# A nanobody against the heat shock protein HspQ

The nanobody covered a patch of bacterial HspQ made of strands rich in aromatic residues, a neighbouring helix and several loops with both hydrophobic and polar side chains. No laboratory work was involved: all structures and binding outcomes here were computed.

Target sequence: MKTAKFAIGQVVRHRLFSFRGIIFDVDPQFANTEEWYQSIPAEVRPNKDQPFYHLLAENSETEYIAYVSEQNLLEDDSDEPVRHPQIRDLFDRRPDGHYEPKRQSRH

Starting nanobody: QVQLQESGGGLVEAGGSLRLSCLGSGLTAAINTMGWFRQAPGKEREFVASIDRILGRTNYADSVKGRFTISRDNAKNTVYLQMSSLKPEDTAVYYCAGNLYDGRQVWGQGTQVTVSS

Predicted complex (target, then binder):
Amino acid sequence: MKTAKFAIGQVVRHRLFSFRGIIFDVDPQFANTEEWYQSIPAEVRPNKDQPFYHLLAENSETEYIAYVSEQNLLEDDSDEPVRHPQIRDLFDRRPDGHYEPKRQSRH
Amino acid sequence: QVQLQESGGGLVEAGGSLRLSCLGSGLTAAINTMGWFRQAPGKEREFVASIDRILGRTNYADSVKGRFTISRDNAKNTVYLQMSSLKPEDTAVYYCAGNLYDGRQVWGQGTQVTVSS
């Protein structure tokens, strides 16, 4: 699949596990290491030939960066703000609750 | 199975520096994001810094920006936290942690950092 289903700034949640986040980057297909891929149990291992998303993620415990296949993401329509500390550096939150990317770097 | 082990903690005077190390063993490739957290007595554990394996992107809590630097040496399976301009408020047990594919975290045992005034 060449066309990504989700966009940068969109809030998504994981289909199987209890975390969600804001997309800040997209790979057209799997771009992590084979070792990481093989560390996923086979019964939940995603197809490599699809978009993979980098998330500013949160769960009930912490904030981190997650890497998730398109097949495992759902829209998160809750309008609840994501708590990740890096959001302020990368996005402006609009009045309607959507996140719009800032200019990332200059130097 | 992944195991994380911190080292480098100790007693240091305010304004001083320390470098913490987090050595990974086992299936270290299973962890994409590595980070540092800290917990002072009577307080909740708080995020300090993180570094992403794929993008190399770093992230810092506001309280440590400009003073702490996270880095990694993939050949040694080690993540570092260089702490400078230390303050008594930085006194805490510092933990290394990593996240698995499903969001679960792997934690080290912690290393004590004490900053005297």

Residues are numbered sequentially along each chain, not by an antibody scheme. Each round changed the parent sequence, meaning the best nanobody up to that point, and was compared with it.

## Round 1: Y101→V

Y101 in CDR3 lay against target F17, W36, I40, P41 and V44. As a result of Y101→V, predicted affinity decreased, and the change was dropped. The variant could not be placed reliably on the target. Valine was probably too short to span this broad hydrophobic patch.

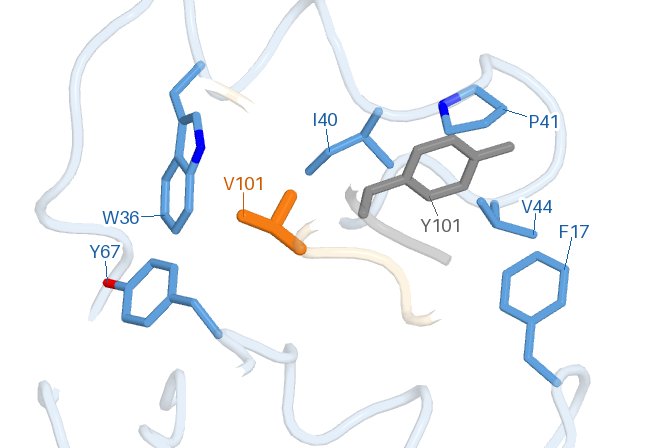
Y101→V near target F17, W36, I40, P41, V44 and Y67, with the old side chain gray, the new one orange and target residues blue. Each close-up shows one of several predicted models, with close polar atoms joined by dashes; the text counts only contacts that most of the models share.

## Round 2: G103→N

G103 in CDR3 hydrogen-bonded through its backbone to target N59. Binding was modelled for G103→N, which hurt it, so glycine stayed. No dependable complex emerged. A side chain here may crowd the target or disfavor a backbone shape that glycine adopts easily.

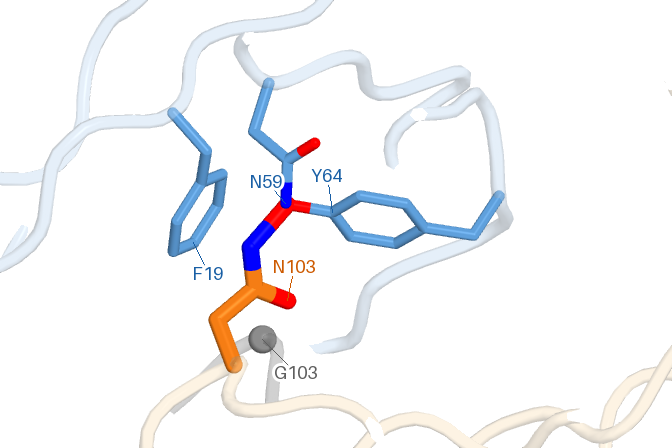
G103→N beside target F19, N59 and Y64.

## Round 3: N32→I

The nanobody's N32, in CDR1, only grazed target N32, W36, I65 and Y67. For the N32→I variant, predicted affinity relative to the parent sequence fell, and it was set aside. Its placement was uncertain, leaving no contacts to explain the loss.

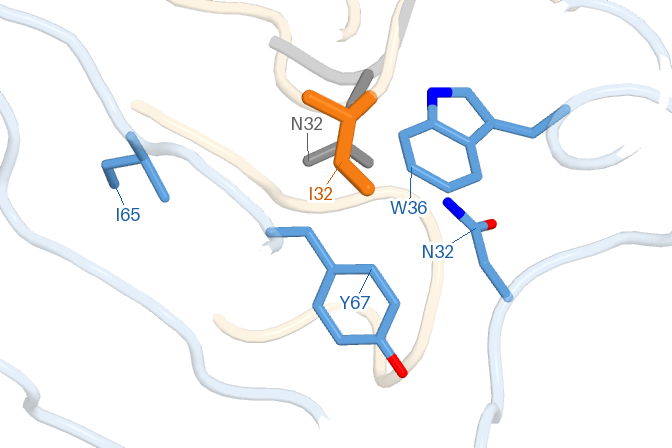
N32→I among target N32, W36, I65 and Y67.

## Round 4: N99→L + G103→Y

In CDR3, N99 rested on target Y64 and G103 made its backbone bond to target N59. With N99→L + G103→Y, computed affinity decreased, and neither was kept. The binding geometry was unresolved. Added bulk may have distorted the loop, though either change could have been responsible.

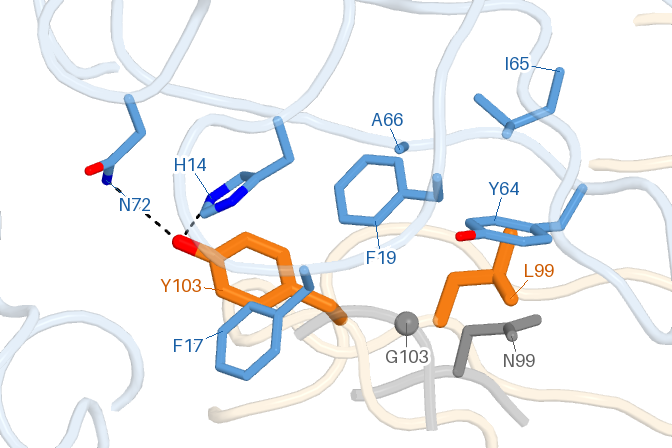
N99→L + G103→Y near target H14, F17, F19, Y64, I65, A66 and N72.

## Round 5: N99→R

N99, next to the ring of target Y64, was this time changed alone. Binding was evaluated for N99→R, which was predicted to weaken it, and the parent sequence stood. No trustworthy arrangement was found. A long, charged arginine may not fit where the compact, neutral amide did.

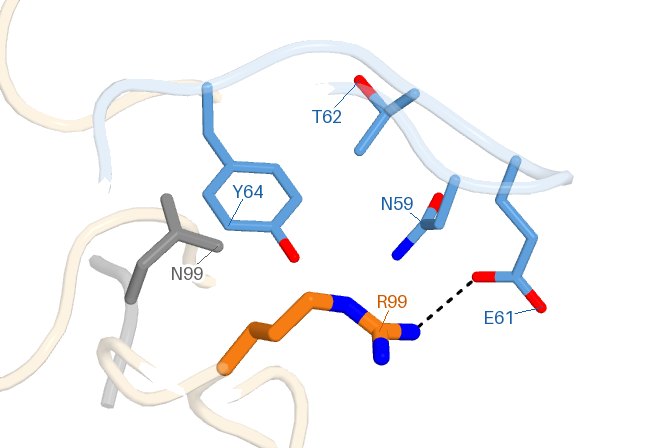
N99→R with target N59, E61, T62 and Y64.

## Round 6: A29→S + N32→F

In CDR1, A29 touched target E35, while N32 brushed target N32, W36, I65 and Y67. For the A29→S + N32→F variant, expected affinity fell, and the pair was discarded. Without a reliable model of the complex, the loss could not be traced to either change.

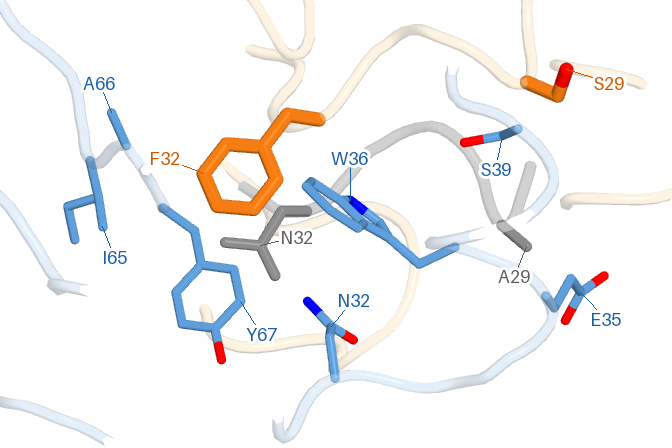
A29→S + N32→F near target N32, E35, W36, S39, I65, A66 and Y67.

## Round 7: Q105→T

Q105 in CDR3 leaned on target T62. As a result of Q105→T, predicted affinity increased greatly, and the variant became the parent sequence.

T105 hydrogen-bonded to target N59 and T62 and sat against E61 and T62. The nanobody's N99 also gained a hydrogen bond to T62, and its W107 settled against that residue. Threonine holds its hydroxyl close to the backbone, which probably let CDR3 draw near this polar loop.

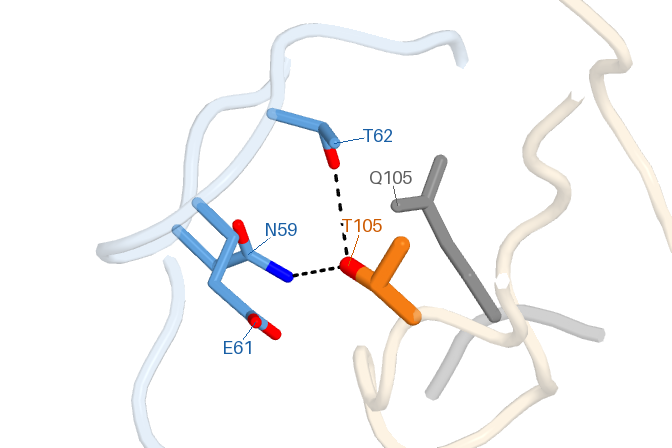
Q105→T against target N59, E61 and T62.

## Round 8: T105→E

T105 was hydrogen-bonded to target N59 and T62 and in contact with E61. Binding was modelled for T105→E, which hurt it badly, so threonine was retained.

E105 still touched target E61 and T62 and bonded to N59, but the hydrogen bond to T62 was gone. A new salt bridge from nanobody R45 to target E61 did not compensate. Glutamate likely brought back the excess length of glutamine while placing a negative charge beside E61.

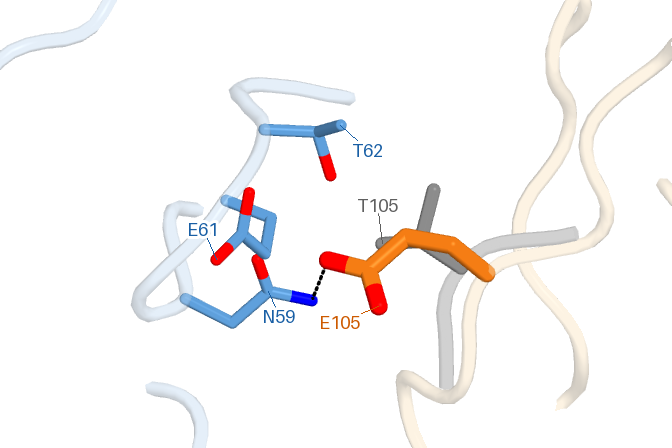
T105→E against target N59, E61 and T62.

## Round 9: R57→L

R57 in CDR2 lay on target F24. For the R57→L variant, predicted affinity rose, and the change was carried forward.

L57 met the same ring, and in models of the new parent sequence it also reached target I65. Leucine plausibly supplied a nonpolar contact without bringing a charge to a hydrophobic surface.

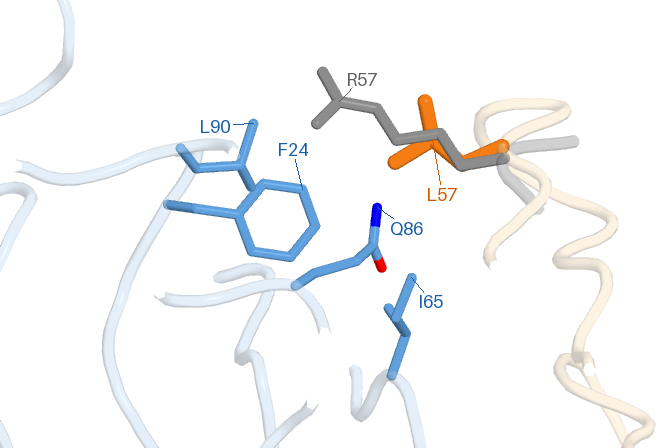
R57→L near target F24, I65, Q86 and L90.

## Round 10: N32→F + R53→L

The nanobody's N32 made only glancing contact with target N32 and W36, and R53 in CDR2 had no consistent partner. With N32→F + R53→L, computed affinity increased, and both entered the parent sequence.

F32 nestled among target F19, W36, Y64, A66 and Y67, whereas L53 merely skimmed target N32. Nanobody A30 traded its backbone bond to target W36 for packing against it and hydrogen bonds to S39. Contacts of nanobody F47 with target P85 and of I54 with target H54 were lost.

Filling an aromatic pocket seems the likeliest source of the gain, but neither change was tested alone. N32→F had also been in the pair discarded in round 6, so its companion change or the surrounding sequence apparently mattered.

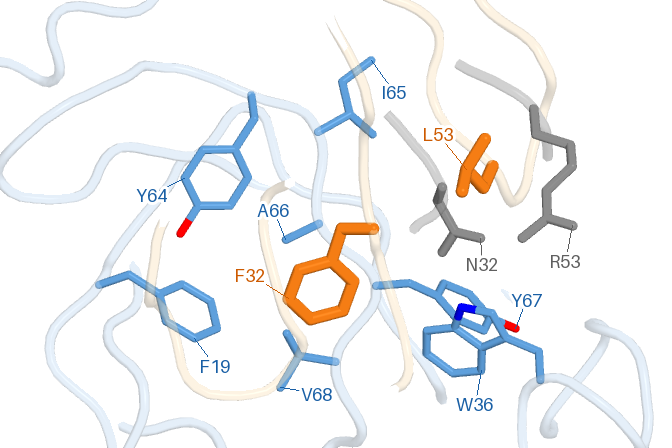
N32→F + R53→L with target F19, W36, Y64, I65, A66, Y67 and V68.

## Round 11: N99→S + G103→S

N99 now hydrogen-bonded to target T62 as well as touching Y64, and G103 still bonded to target N59. Binding was evaluated for N99→S + G103→S, which was predicted to weaken it severely, and the pair was dropped.

The complex could not be modelled with confidence. Since even small polar replacements fared poorly, bulk alone seems an insufficient explanation for these positions. The reach of asparagine, the backbone freedom of glycine, or both may have been needed.

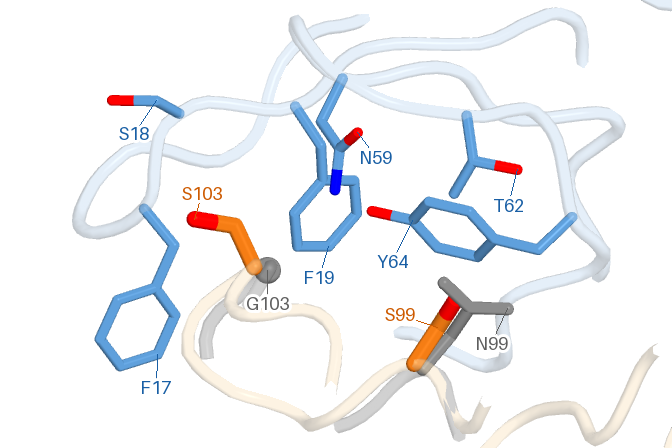
N99→S + G103→S near target F17, S18, F19, N59, T62 and Y64.

## Round 12: L57→F + D102→A

L57 sat against target F24 and I65, and D102 in CDR3 against target F17. For the L57→F + D102→A variant, expected affinity fell, leaving the parent sequence unchanged.

A102 still met F17, but F57 found no lasting contact. Nanobody L55 lost target F24, and A30 lost a hydrogen bond to target S39. Y101 shifted from target P41 toward W36 and I40, while T105 gained packing against target T62. The rigid ring may have fitted poorly in leucine's place, although the two changes were not separated.

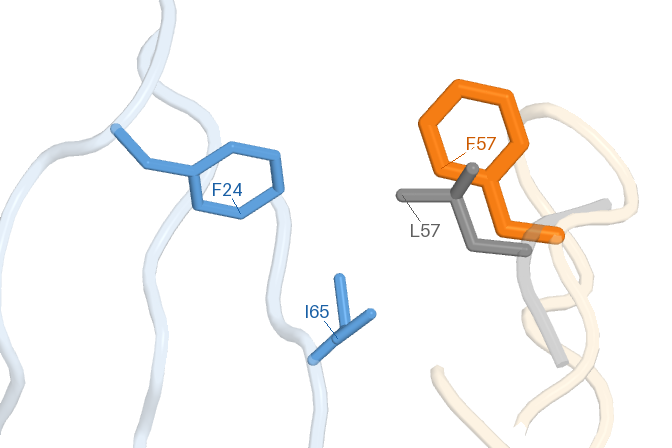
L57→F beside target F24 and I65.

## Round 13: T33→I

T33 in CDR1 touched target Y64 and hydrogen-bonded to the backbone of target I65. As a result of T33→I, predicted affinity decreased sharply, and threonine stayed.

No credible placement was obtained. Isoleucine branches like threonine but is larger and has no hydroxyl, so it probably left the target's backbone without a hydrogen-bond partner.

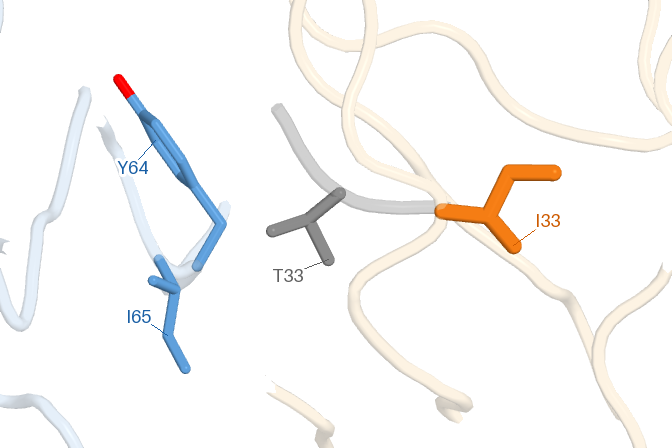
T33→I beside target Y64 and I65.

## Round 14: Y101→L

In this parent sequence, Y101 covered target F17, P41 and V44. Binding was modelled for Y101→L, which hurt it, and the change was not kept.

L101 touched target F17 and I40 but missed P41 and V44, and nanobody L57 lost target I65. Together with valine in round 1, this suggested that the patch needs the reach of a ring as well as hydrophobicity.

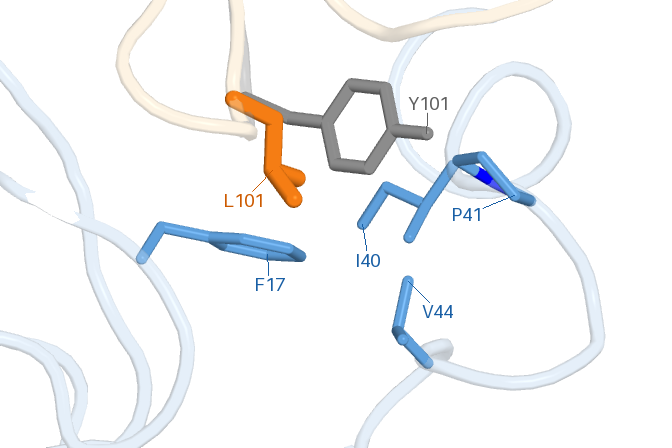
Y101→L near target F17, I40, P41 and V44.

## Round 15: D102→G

D102 rested against target F17. For the D102→G variant, predicted affinity stayed about level, and the parent sequence was retained.

G102 hardly reached F17, so the aspartate side chain apparently contributed little. As in round 12, Y101 exchanged target P41 for W36 and I40, and A30 lost a bond to target S39. Those shifts came at no clear cost here, which points to L57→F as the likelier cause of that earlier decline.

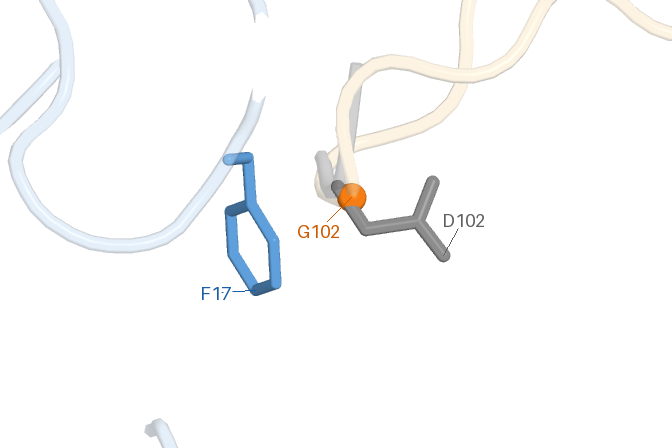
D102→G beside target F17.

## Round 16: F32→I + T58→E

F32 occupied the pocket of target F19, W36, Y64, A66 and Y67, while T58 in CDR2 lightly touched target Q86. With F32→I + T58→E, computed affinity decreased steeply, and both were discarded.

I32 kept target W36, A66 and Y67 but lost F19 and Y64, and E58 remained marginal to Q86. Nanobody A30 gave up its packing on target W36 and its bonds to S39. The earlier contacts of A29 with target E35, the A30 backbone with W36, and F47 with P85 returned. An underfilled pocket is the likely explanation, though the added charge may have contributed.

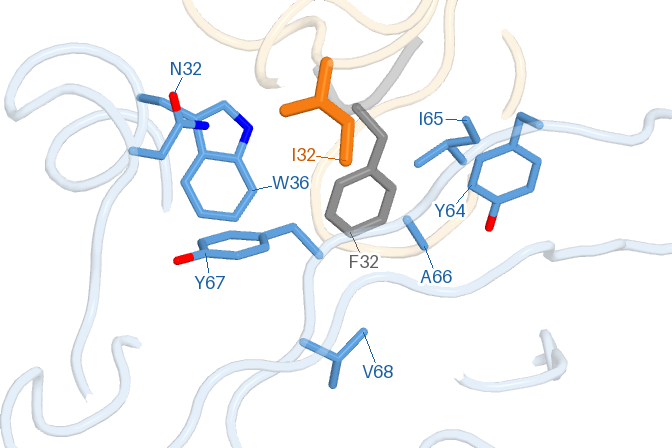
F32→I among target N32, W36, Y64, I65, A66, Y67 and V68.

## Round 17: F32→Y

F32, with its ring among target F19, W36, Y64, A66 and Y67, was changed alone. Binding was evaluated for F32→Y, which in the prediction neither helped nor hurt, so phenylalanine stayed.

Y32 touched the same residues. The ring seemed to do the work, with the hydroxyl tolerated but adding nothing evident.

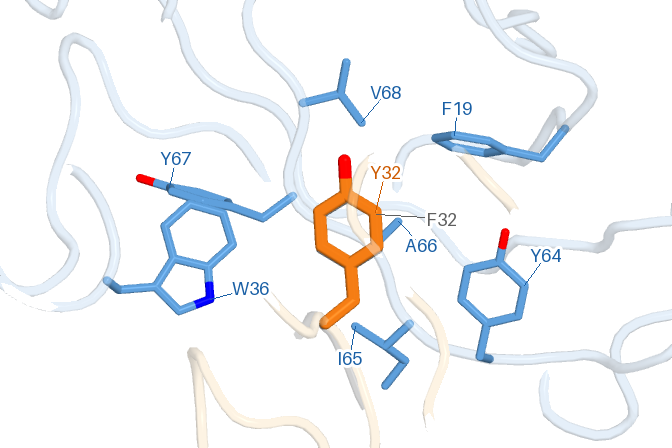
F32→Y among target F19, W36, Y64, I65, A66, Y67 and V68.

## The final design

The best design came from round 10 and carried N32→F + R53→L + R57→L + Q105→T. Its predicted binding was far better than that of the starting nanobody, and its interface was modelled with confidence.

Final nanobody: QVQLQESGGGLVEAGGSLRLSCLGSGLTAAIFTMGWFRQAPGKEREFVASIDLILGLTNYADSVKGRFTISRDNAKNTVYLQMSSLKPEDTAVYYCAGNLYDGRTVWGQGTQVTVSS

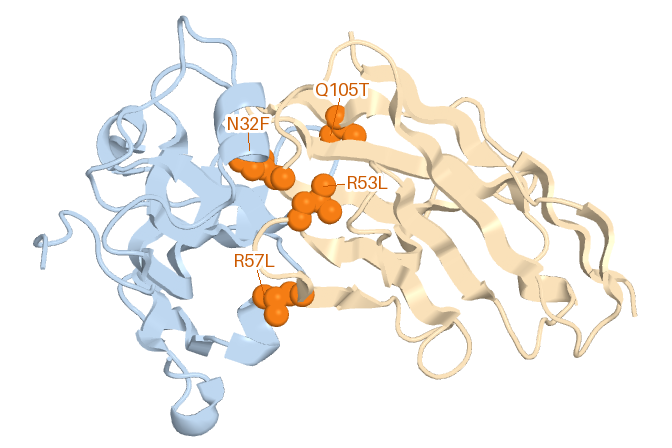
The whole final complex, with the target pale blue, the nanobody pale orange and side chains that differ from the start as orange spheres.

## What HspQ wants from a binder

On the hydrophobic surfaces, the predictions favor side chains matched in shape. They support phenylalanine or tyrosine at nanobody position 32, in the pocket of target F19, W36, Y64, A66 and Y67, although that ring was only introduced alongside other changes. They favor tyrosine at 101 over target F17, P41 and V44, and leucine at 57 against target F24 and I65.

At the polar contacts, they favor compact, neutral hydrogen-bonding residues. Nanobody T105, N99 and the backbone of G103 engaged the target loop from N59 to T62, while T33 bonded to the backbone of target I65. Nanobody position 102 appeared more forgiving.

The predictions argue against smaller aliphatic residues in place of the rings, a long or acidic side chain at 105, losing the hydroxyl at 33, and replacing N99 or G103. At 57 they disfavor arginine and, less certainly, phenylalanine.